# Designing a nanobody against a DUF7734 protein

The target is a DUF7734 domain-containing protein from Cyanophyceae: MTNLPSLAARLENYTLKYPQEILLVHTLIDGEEDMVLVFKGFSSSLIRPTAYDPEVPVLPETAVVTSIDQLKSPYQPQSPQYIAQNISLESFIAKITALGL

The starting nanobody is: QVQLQESGGGLVQAGGSLRLSCAASGNIFSIEGTGWYRQAPGKERELVASITRRGLLDYADSVKGRFTISRDNAKNTVYLQMNSLKPEDTAVYYCAAPVLERDSSGYPIGALQEYWGQGTQVTVSS

This is the structural model for those sequences.
Amino acid sequence: MTNLPSLAARLENYTLKYPQEILLVHTLIDGEEDMVLVFKGFSSSLIRPTAYDPEVPVLPETAVVTSIDQLKSPYQPQSPQYIAQNISLESFIAKITALGL
Amino acid sequence: QVQLQESGGGLVQAGGSLRLSCAASGNIFSIEGTGWYRQAPGKERELVASITRRGLLDYADSVKGRFTISRDNAKNTVYLQMNSLKPEDTAVYYCAAPVLERDSSGYPIGALQEYWGQGTQVTVSS
Repeated sequence: MTNLPSLAARLENYTLKYPQEILLVHTLIDGEEDMVLVFKGFSSSLIRPTAYDPEVPVLPETAVVTSIDQLKSPYQPQSPQYIAQNISLESFIAKITALGL
Repeated sequence: QVQLQESGGGLVQAGGSLRLSCAASGNIFSIEGTGWYRQAPGKERELVASITRRGLLDYADSVKGRFTISRDNAKNTVYLQMNSLKPEDTAVYYCAAPVLERDSSGYPIGALQEYWGQGTQVTVSS
């Protein structure tokens, strides 16, 4: 029996299957804006410091995802190579569900 | 800056075992995880196994049940234990770590970088 994966895990799995892509996840955490890069199965915040405790999630379940951007790897912050921008969470989830993810 | 060095490759008979090591040095707190990749001649590089900073594991279907990835945080080293080796496992094996450079307090200070080792040859004879 397989547990349903969390949103964070589903996004990380996408980038494992498509390692040439990076996801930029725009979120609100406690009303504060954050951006989380998801790449090659990992997540890292562009704004918040990394917790030294590896048990602390980078993208918490309480985060409100406002949009997702798809970029080509590697991440170039001064010249991002977008595949798509401003994807709603619903649309992105539908896309990865159709891919069997 | 992060440096990765693979070791443990070599020649082994089919059915045998090898253990690869990926030792990390430098700004190790900025490493979000480590993956093992392999590339056979004339083929694309493919993910073999990965372990996240939180300890989540992933494996390619072709190696599940035969390969095990693990981490020794005291040595800053990630291992790939390869059992029941087949000639099809012959490839150059690379470790890679995506890094978002951070200061000592954990705040981001640079761009995302992808660090790769030099590779180690694994050859499985029949």

The site covers the target's helical residues A9, E12, N13 and L16, the strands and loops from L37 to V58, and Y75 and P77. All structures and binding outcomes here come from computation rather than experiment. Numbering is sequential along each chain, with no antibody scheme.

Each design mutates the parent sequence, the best nanobody so far, and is compared with it. The first parent has no reliable pose on the target.

## Y107F and P108L

Would Y107F with P108L, both in CDR3, be a step backward?

Prediction: Yes, binding worsens. The pair removes a hydroxyl and a rigid proline ring, but neither parent nor variant docks convincingly, so contacts cannot explain the loss.

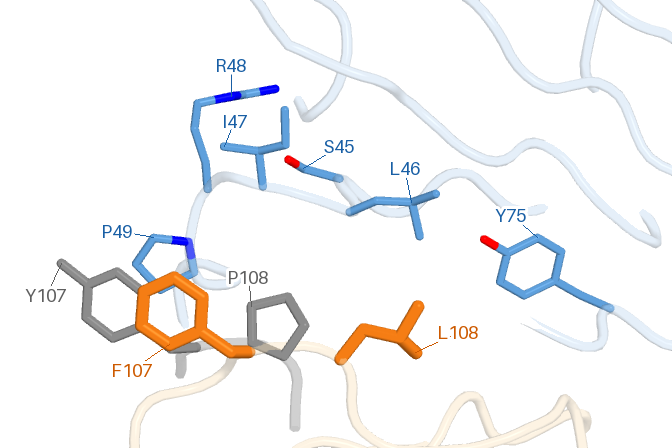
Y107F and P108L near target L46, I47 and P49, with old side chains gray, new ones orange and target residues blue. Each close-up shows one of several predicted models, with close polar atoms joined by dashes; the text goes by what most predictions agree on, which may be fewer bonds.

## E32D

Is E32D, in CDR1, likely to gain or lose affinity?

Prediction: Likely neither. The side chain shortens but keeps its charge, and the pose remains uncertain. The parent stays.

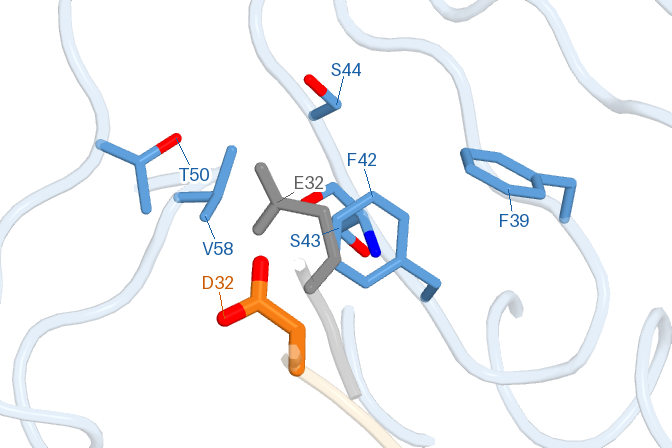
E32D with target F42, S43 and S44.

## L56R

Would dropping L56R, in CDR2, mean missing a better binder?

Prediction: Yes, it binds better. A credible pose appears, with the binder's R56 forming a salt bridge to target E12 and a hydrogen bond to target N13. Leucine can do neither, so arginine plausibly anchors the loop to this polar helix. L56R joins the parent sequence.

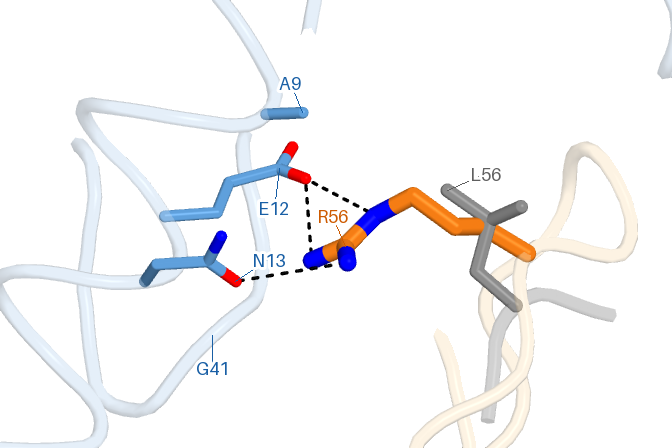
L56R with target A9, E12 and N13.

## R54S

Would R54S, in CDR2, set the binder back?

Prediction: No, it is more like standing still. Arginine lies against target P54, V56 and P57, while serine reaches only P54. Meanwhile, a hydrogen bond to target T50 passes from the binder's R102 to its R53. The long side chain seems dispensable, but the parent is unchanged.

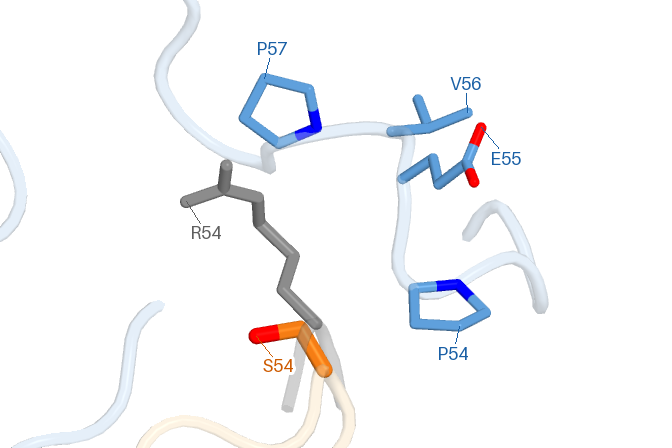
R54S with target P54, V56 and P57.

## R102L

Should we expect R102L, in CDR3, to gain or lose affinity?

Prediction: It likely loses affinity. The parent's R102 hydrogen-bonds to target S44 and T50 and to the backbone of target S45 and R48. Leucine's side chain has no donors for this network, which probably explains why the pose becomes unreliable.

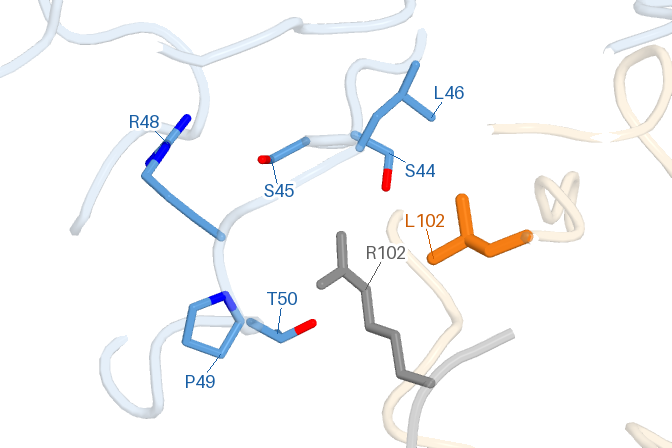
R102L laid onto the parent's pose, with target S44, S45, R48 and T50.

## R56G and D58E

If we set aside R56G with D58E, both in CDR2, do we miss a better binder?

Prediction: No, binding declines. Glycine cannot keep arginine's bonds to target E12 and N13, and glutamate lengthens a residue resting on target L16. The model no longer settles on a pose. The lost salt bridge is the likelier cause, though the mutations are not separated.

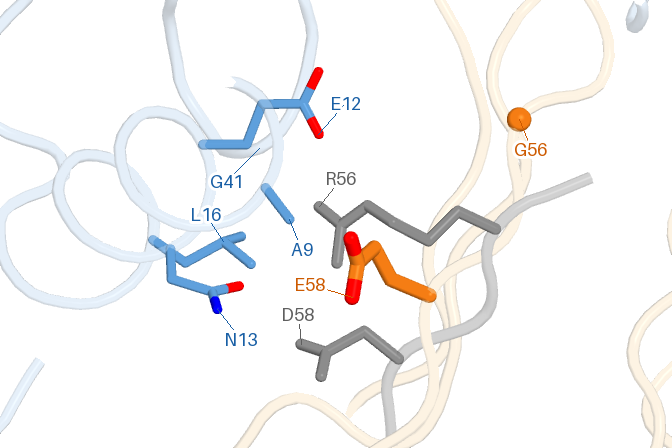
R56G and D58E with target E12, N13 and L16.

## T34V, R102L and P108V

Would T34V in CDR1, with R102L and P108V in CDR3, be a step backward?

Prediction: Yes, binding weakens. In the parent, T34 grazes target F42, R102 makes its hydrogen bonds and P108 sits against target L46 and I47. The variant has no dependable pose, as with R102L alone, so we learn little about the valines.

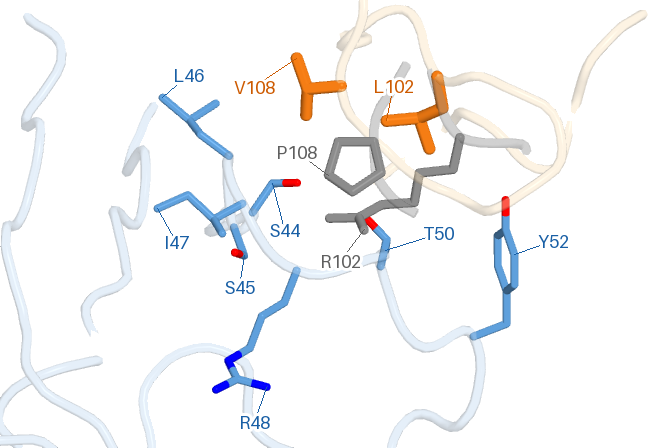
R102L and P108V with target S44, L46, I47 and T50.

## G33D

Is affinity likely to rise or fall with G33D, in CDR1?

Prediction: It likely falls. The binder's glycine only brushes target F42, and with aspartate the docking becomes uncertain. A carboxylate may be costly to bury beside an aromatic ring.

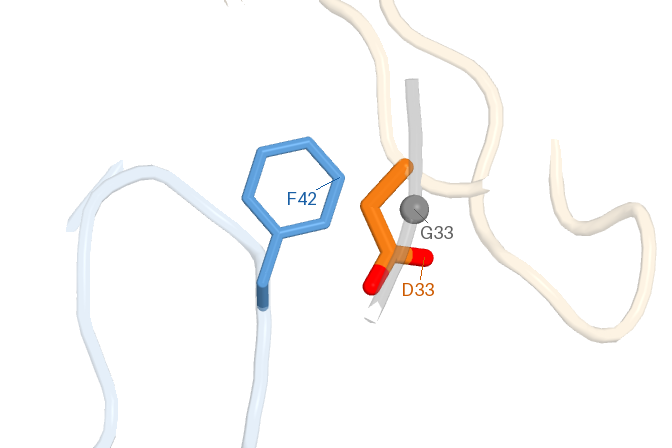
G33D with target F42.

## G33W and R54Q

Would leaving out G33W in CDR1, paired with R54Q in CDR2, cost us a better binder?

Prediction: Yes, the pair binds better. Tryptophan packs against target F42, which glycine hardly reached, while glutamine keeps only the contact with target P54. The binder's R53 gains a hydrogen bond to the target's Y52 backbone, and its L112 leaves target L37.

Aromatic packing is an appealing explanation, and it would suggest that aspartate's problem at binder position 33 is charge rather than bulk. Neither mutation is tested alone, however, and both carry forward.

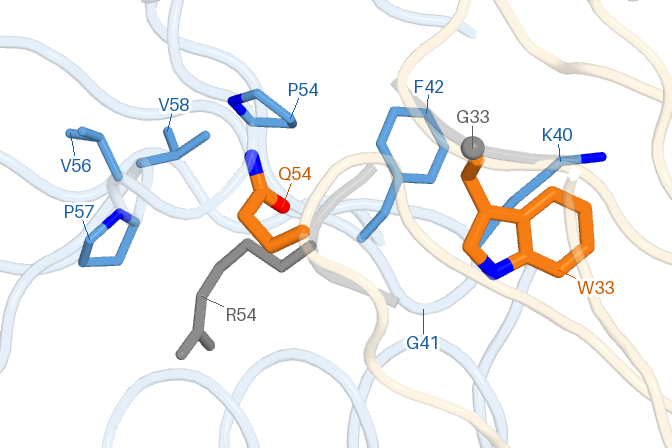
G33W and R54Q with target F42, P54, V56 and P57.

## F29Y and R102K

Would F29Y in CDR1 with R102K in CDR3 move the binder backward?

Prediction: Yes, binding is far worse, and the pose is in doubt. The parent's F29 rests on target T50, and tyrosine adds a hydroxyl there. Lysine keeps R102's charge but lacks the flat guanidinium group that bridges several acceptors. Charge alone may be insufficient, although F29Y could share the blame.

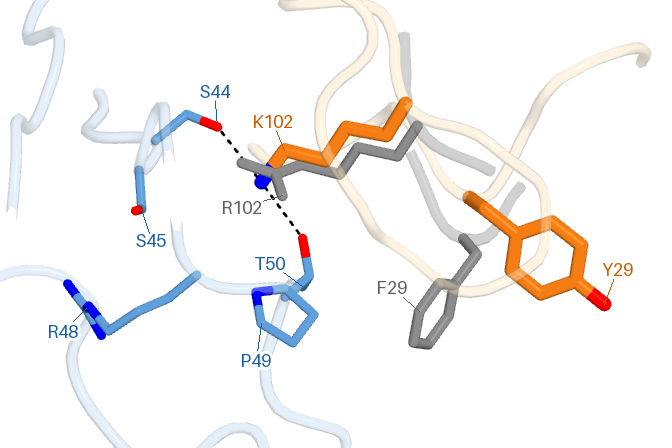
F29Y and R102K with target S44, S45, R48 and T50.

## D58M

Does D58M, in CDR2, stand to gain or lose affinity?

Prediction: It likely loses affinity. The binder's aspartate now only skims target L16, and methionine might seem a natural partner for leucine. Yet no trustworthy pose emerges, and so faint a contact does not explain why.

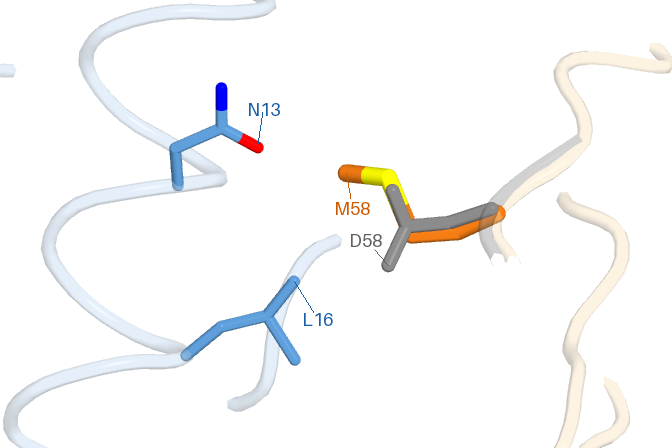
D58M laid onto the parent's pose, with target N13 and L16.

## F29L, E32R and G106H

Would discarding F29L and E32R in CDR1, with G106H in CDR3, mean losing a better binder?

Prediction: No, binding declines, with no clear pose. Leucine removes the ring lying on target T50. Arginine reverses the charge of E32, which packs against target F42 and S44 and hydrogen-bonds to the latter. Histidine adds bulk where G106 makes a backbone-to-backbone hydrogen bond with target T50. Any of these could be responsible.

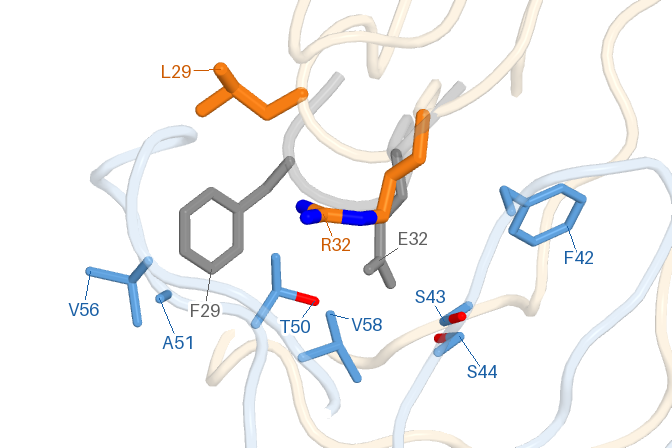
F29L and E32R with target F42, S44 and T50.

## W33G, Q54R and A111P

Would restoring two starting residues with W33G and Q54R, plus A111P in CDR3, be a step backward?

Prediction: Yes, binding worsens. Glycine gives up tryptophan's packing on target F42. Arginine adds target P57 to its P54 contact, and proline grazes target P77 where alanine had no lasting partner. The binder also loses hydrogen bonds from R53 to the target's A51 backbone and from R102 to target T50. The new contacts apparently do not compensate.

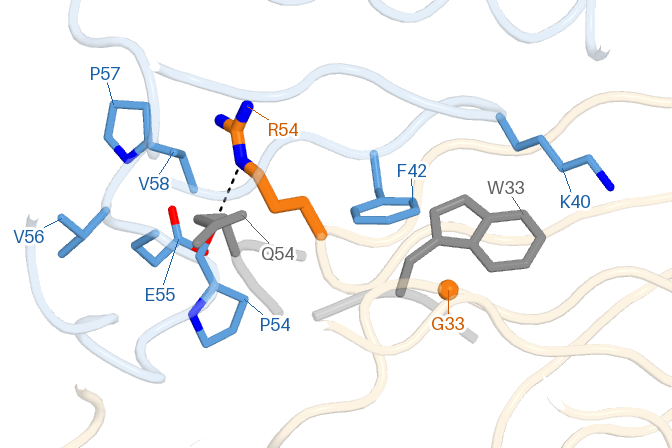
W33G and Q54R with target F42, P54 and P57.

## Q54R, R56N and G106I

Are Q54R and R56N in CDR2, with G106I in CDR3, likely to raise or lower affinity?

Prediction: They likely lower it, leaving the pose unresolved. Neutral asparagine cannot replace the salt bridge to target E12, and branched isoleucine may disturb the backbone bond to target T50. Arginine at binder position 54, beside target P54, has docked well before, so the other two mutations are the stronger suspects.

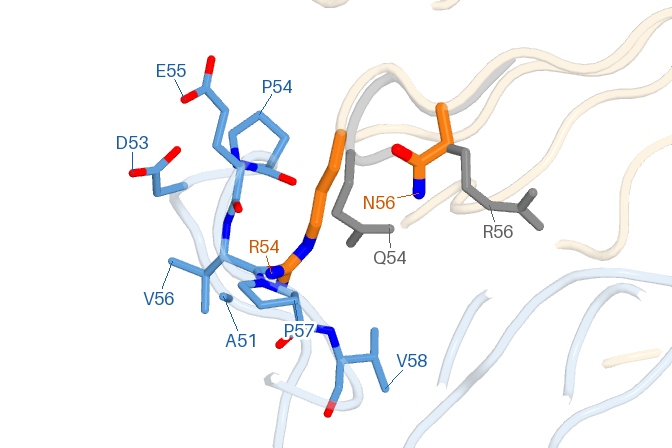
Q54R and R56N laid onto the parent's pose, with target P54, V56 and P57.

## P108V

Would dropping P108V, in CDR3, mean missing a better binder?

Prediction: No, it binds less well. Proline and valine both pack against target L46, so the contacts offer no explanation. Proline may help by holding the loop's shape, which would also fit the earlier decline with leucine here.

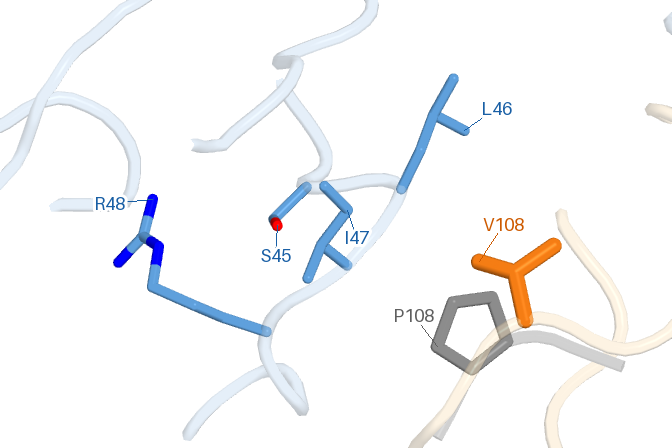
P108V with target L46 and I47.

## R53L

Would R53L, in CDR2, be a step backward?

Prediction: No, binding holds about steady. Arginine packs on target T50 and P54 and hydrogen-bonds to the backbone of target A51 and Y52. Leucine simply leans on target Y52, and that nonpolar contact may offset the lost bonds. The parent keeps R53.

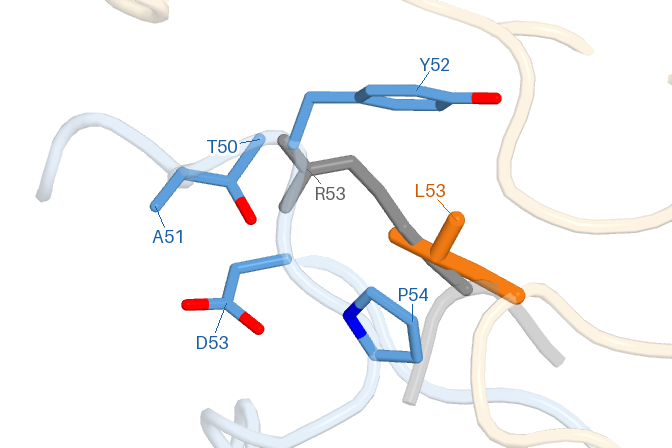
R53L with target T50, A51, Y52 and P54.

## W33G, Q54R and Q113T

Is affinity likely to rise or fall with W33G and Q54R, this time alongside Q113T in CDR3?

Prediction: It likely falls. Packing between binder position 33 and target F42 disappears, and position 54 trades target P54 for P57. The binder's L112 regains target L37, while neither residue at 113 holds a contact. Both designs that undo W33 and Q54 together fare worse, which supports that pair's value.

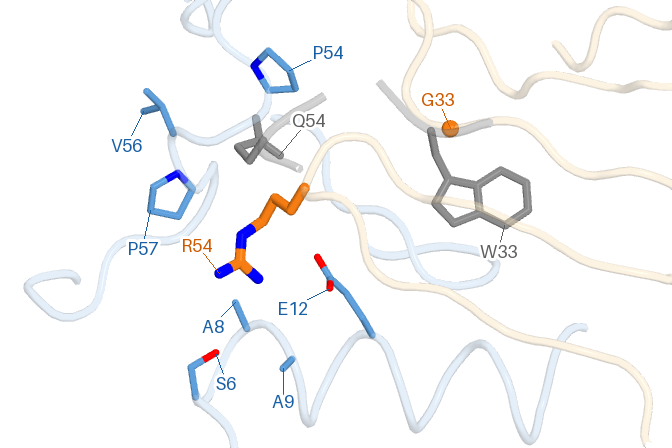
W33G and Q54R with target P54, V56 and P57.

## L57I, P98L and Q113K

If we pass over L57I in CDR2, with P98L and Q113K in CDR3, do we miss a better binder?

Prediction: Yes, this design binds far better. The binder's P98 contacts target K40 and F42, whereas leucine lies against both F39 and F42. Binder positions 57 and 113 have no stable contact before or after.

Elsewhere, the binder's L112 gains target F42 and its A111 gains target P77. Its R53 takes over R102's hydrogen bond to target T50 and releases the target's Y52 backbone. Fuller hydrophobic packing around the phenylalanines plausibly explains the gain, but no design isolates P98L. All three mutations carry forward.

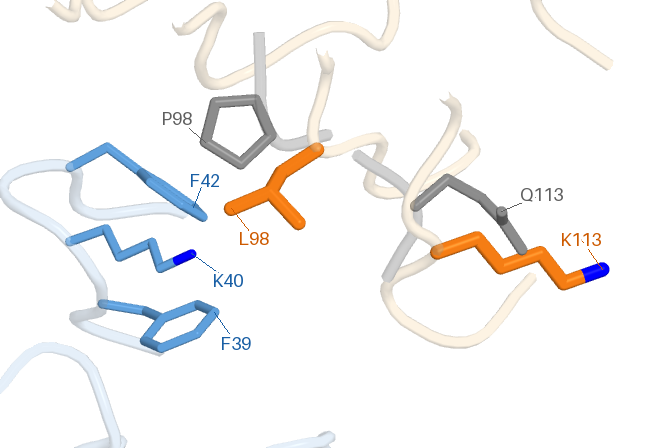
P98L and Q113K with target F39, K40 and F42.

## What this target wants

The best design carries G33W, R54Q, L56R, L57I, P98L and Q113K. It has a confidently modelled interface and is predicted to bind far better than the start.

Its sequence is: QVQLQESGGGLVQAGGSLRLSCAASGNIFSIEWTGWYRQAPGKERELVASITRQGRIDYADSVKGRFTISRDNAKNTVYLQMNSLKPEDTAVYYCAALVLERDSSGYPIGALKEYWGQGTQVTVSS

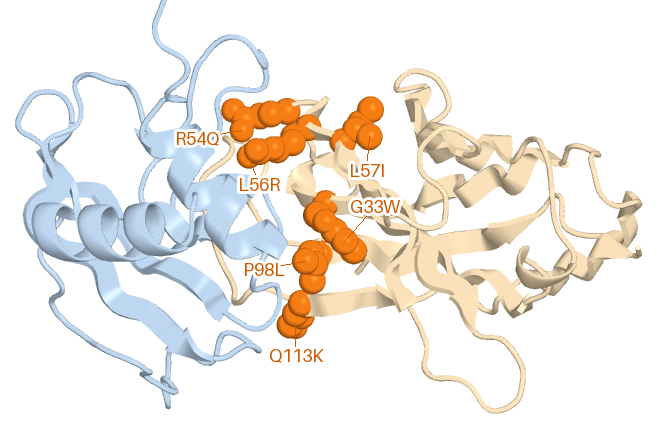
The final complex, with the target pale blue, the binder pale orange and side chains that differ from the start as orange spheres.

The predictions favor large nonpolar side chains around target F39 and F42, supplied by the binder's W33, L98 and L112. They also favor two binder arginines: R56 for target E12 and N13, and R102 for target S44 and the S45 and R48 backbone. These two have the clearest support, from single mutations.

Around that core, the models favor keeping the binder's P108 against target L46 and I47 and its D58 near target L16. The binder's E32 and G106 hydrogen-bond to target S44 and T50, though their importance is less certain. Binder positions 53 and 54 appear more forgiving.

The predictions argue against replacing the binder's R56 or R102, even with lysine at 102, and against aspartate at 33, methionine at 58 or valine at 108.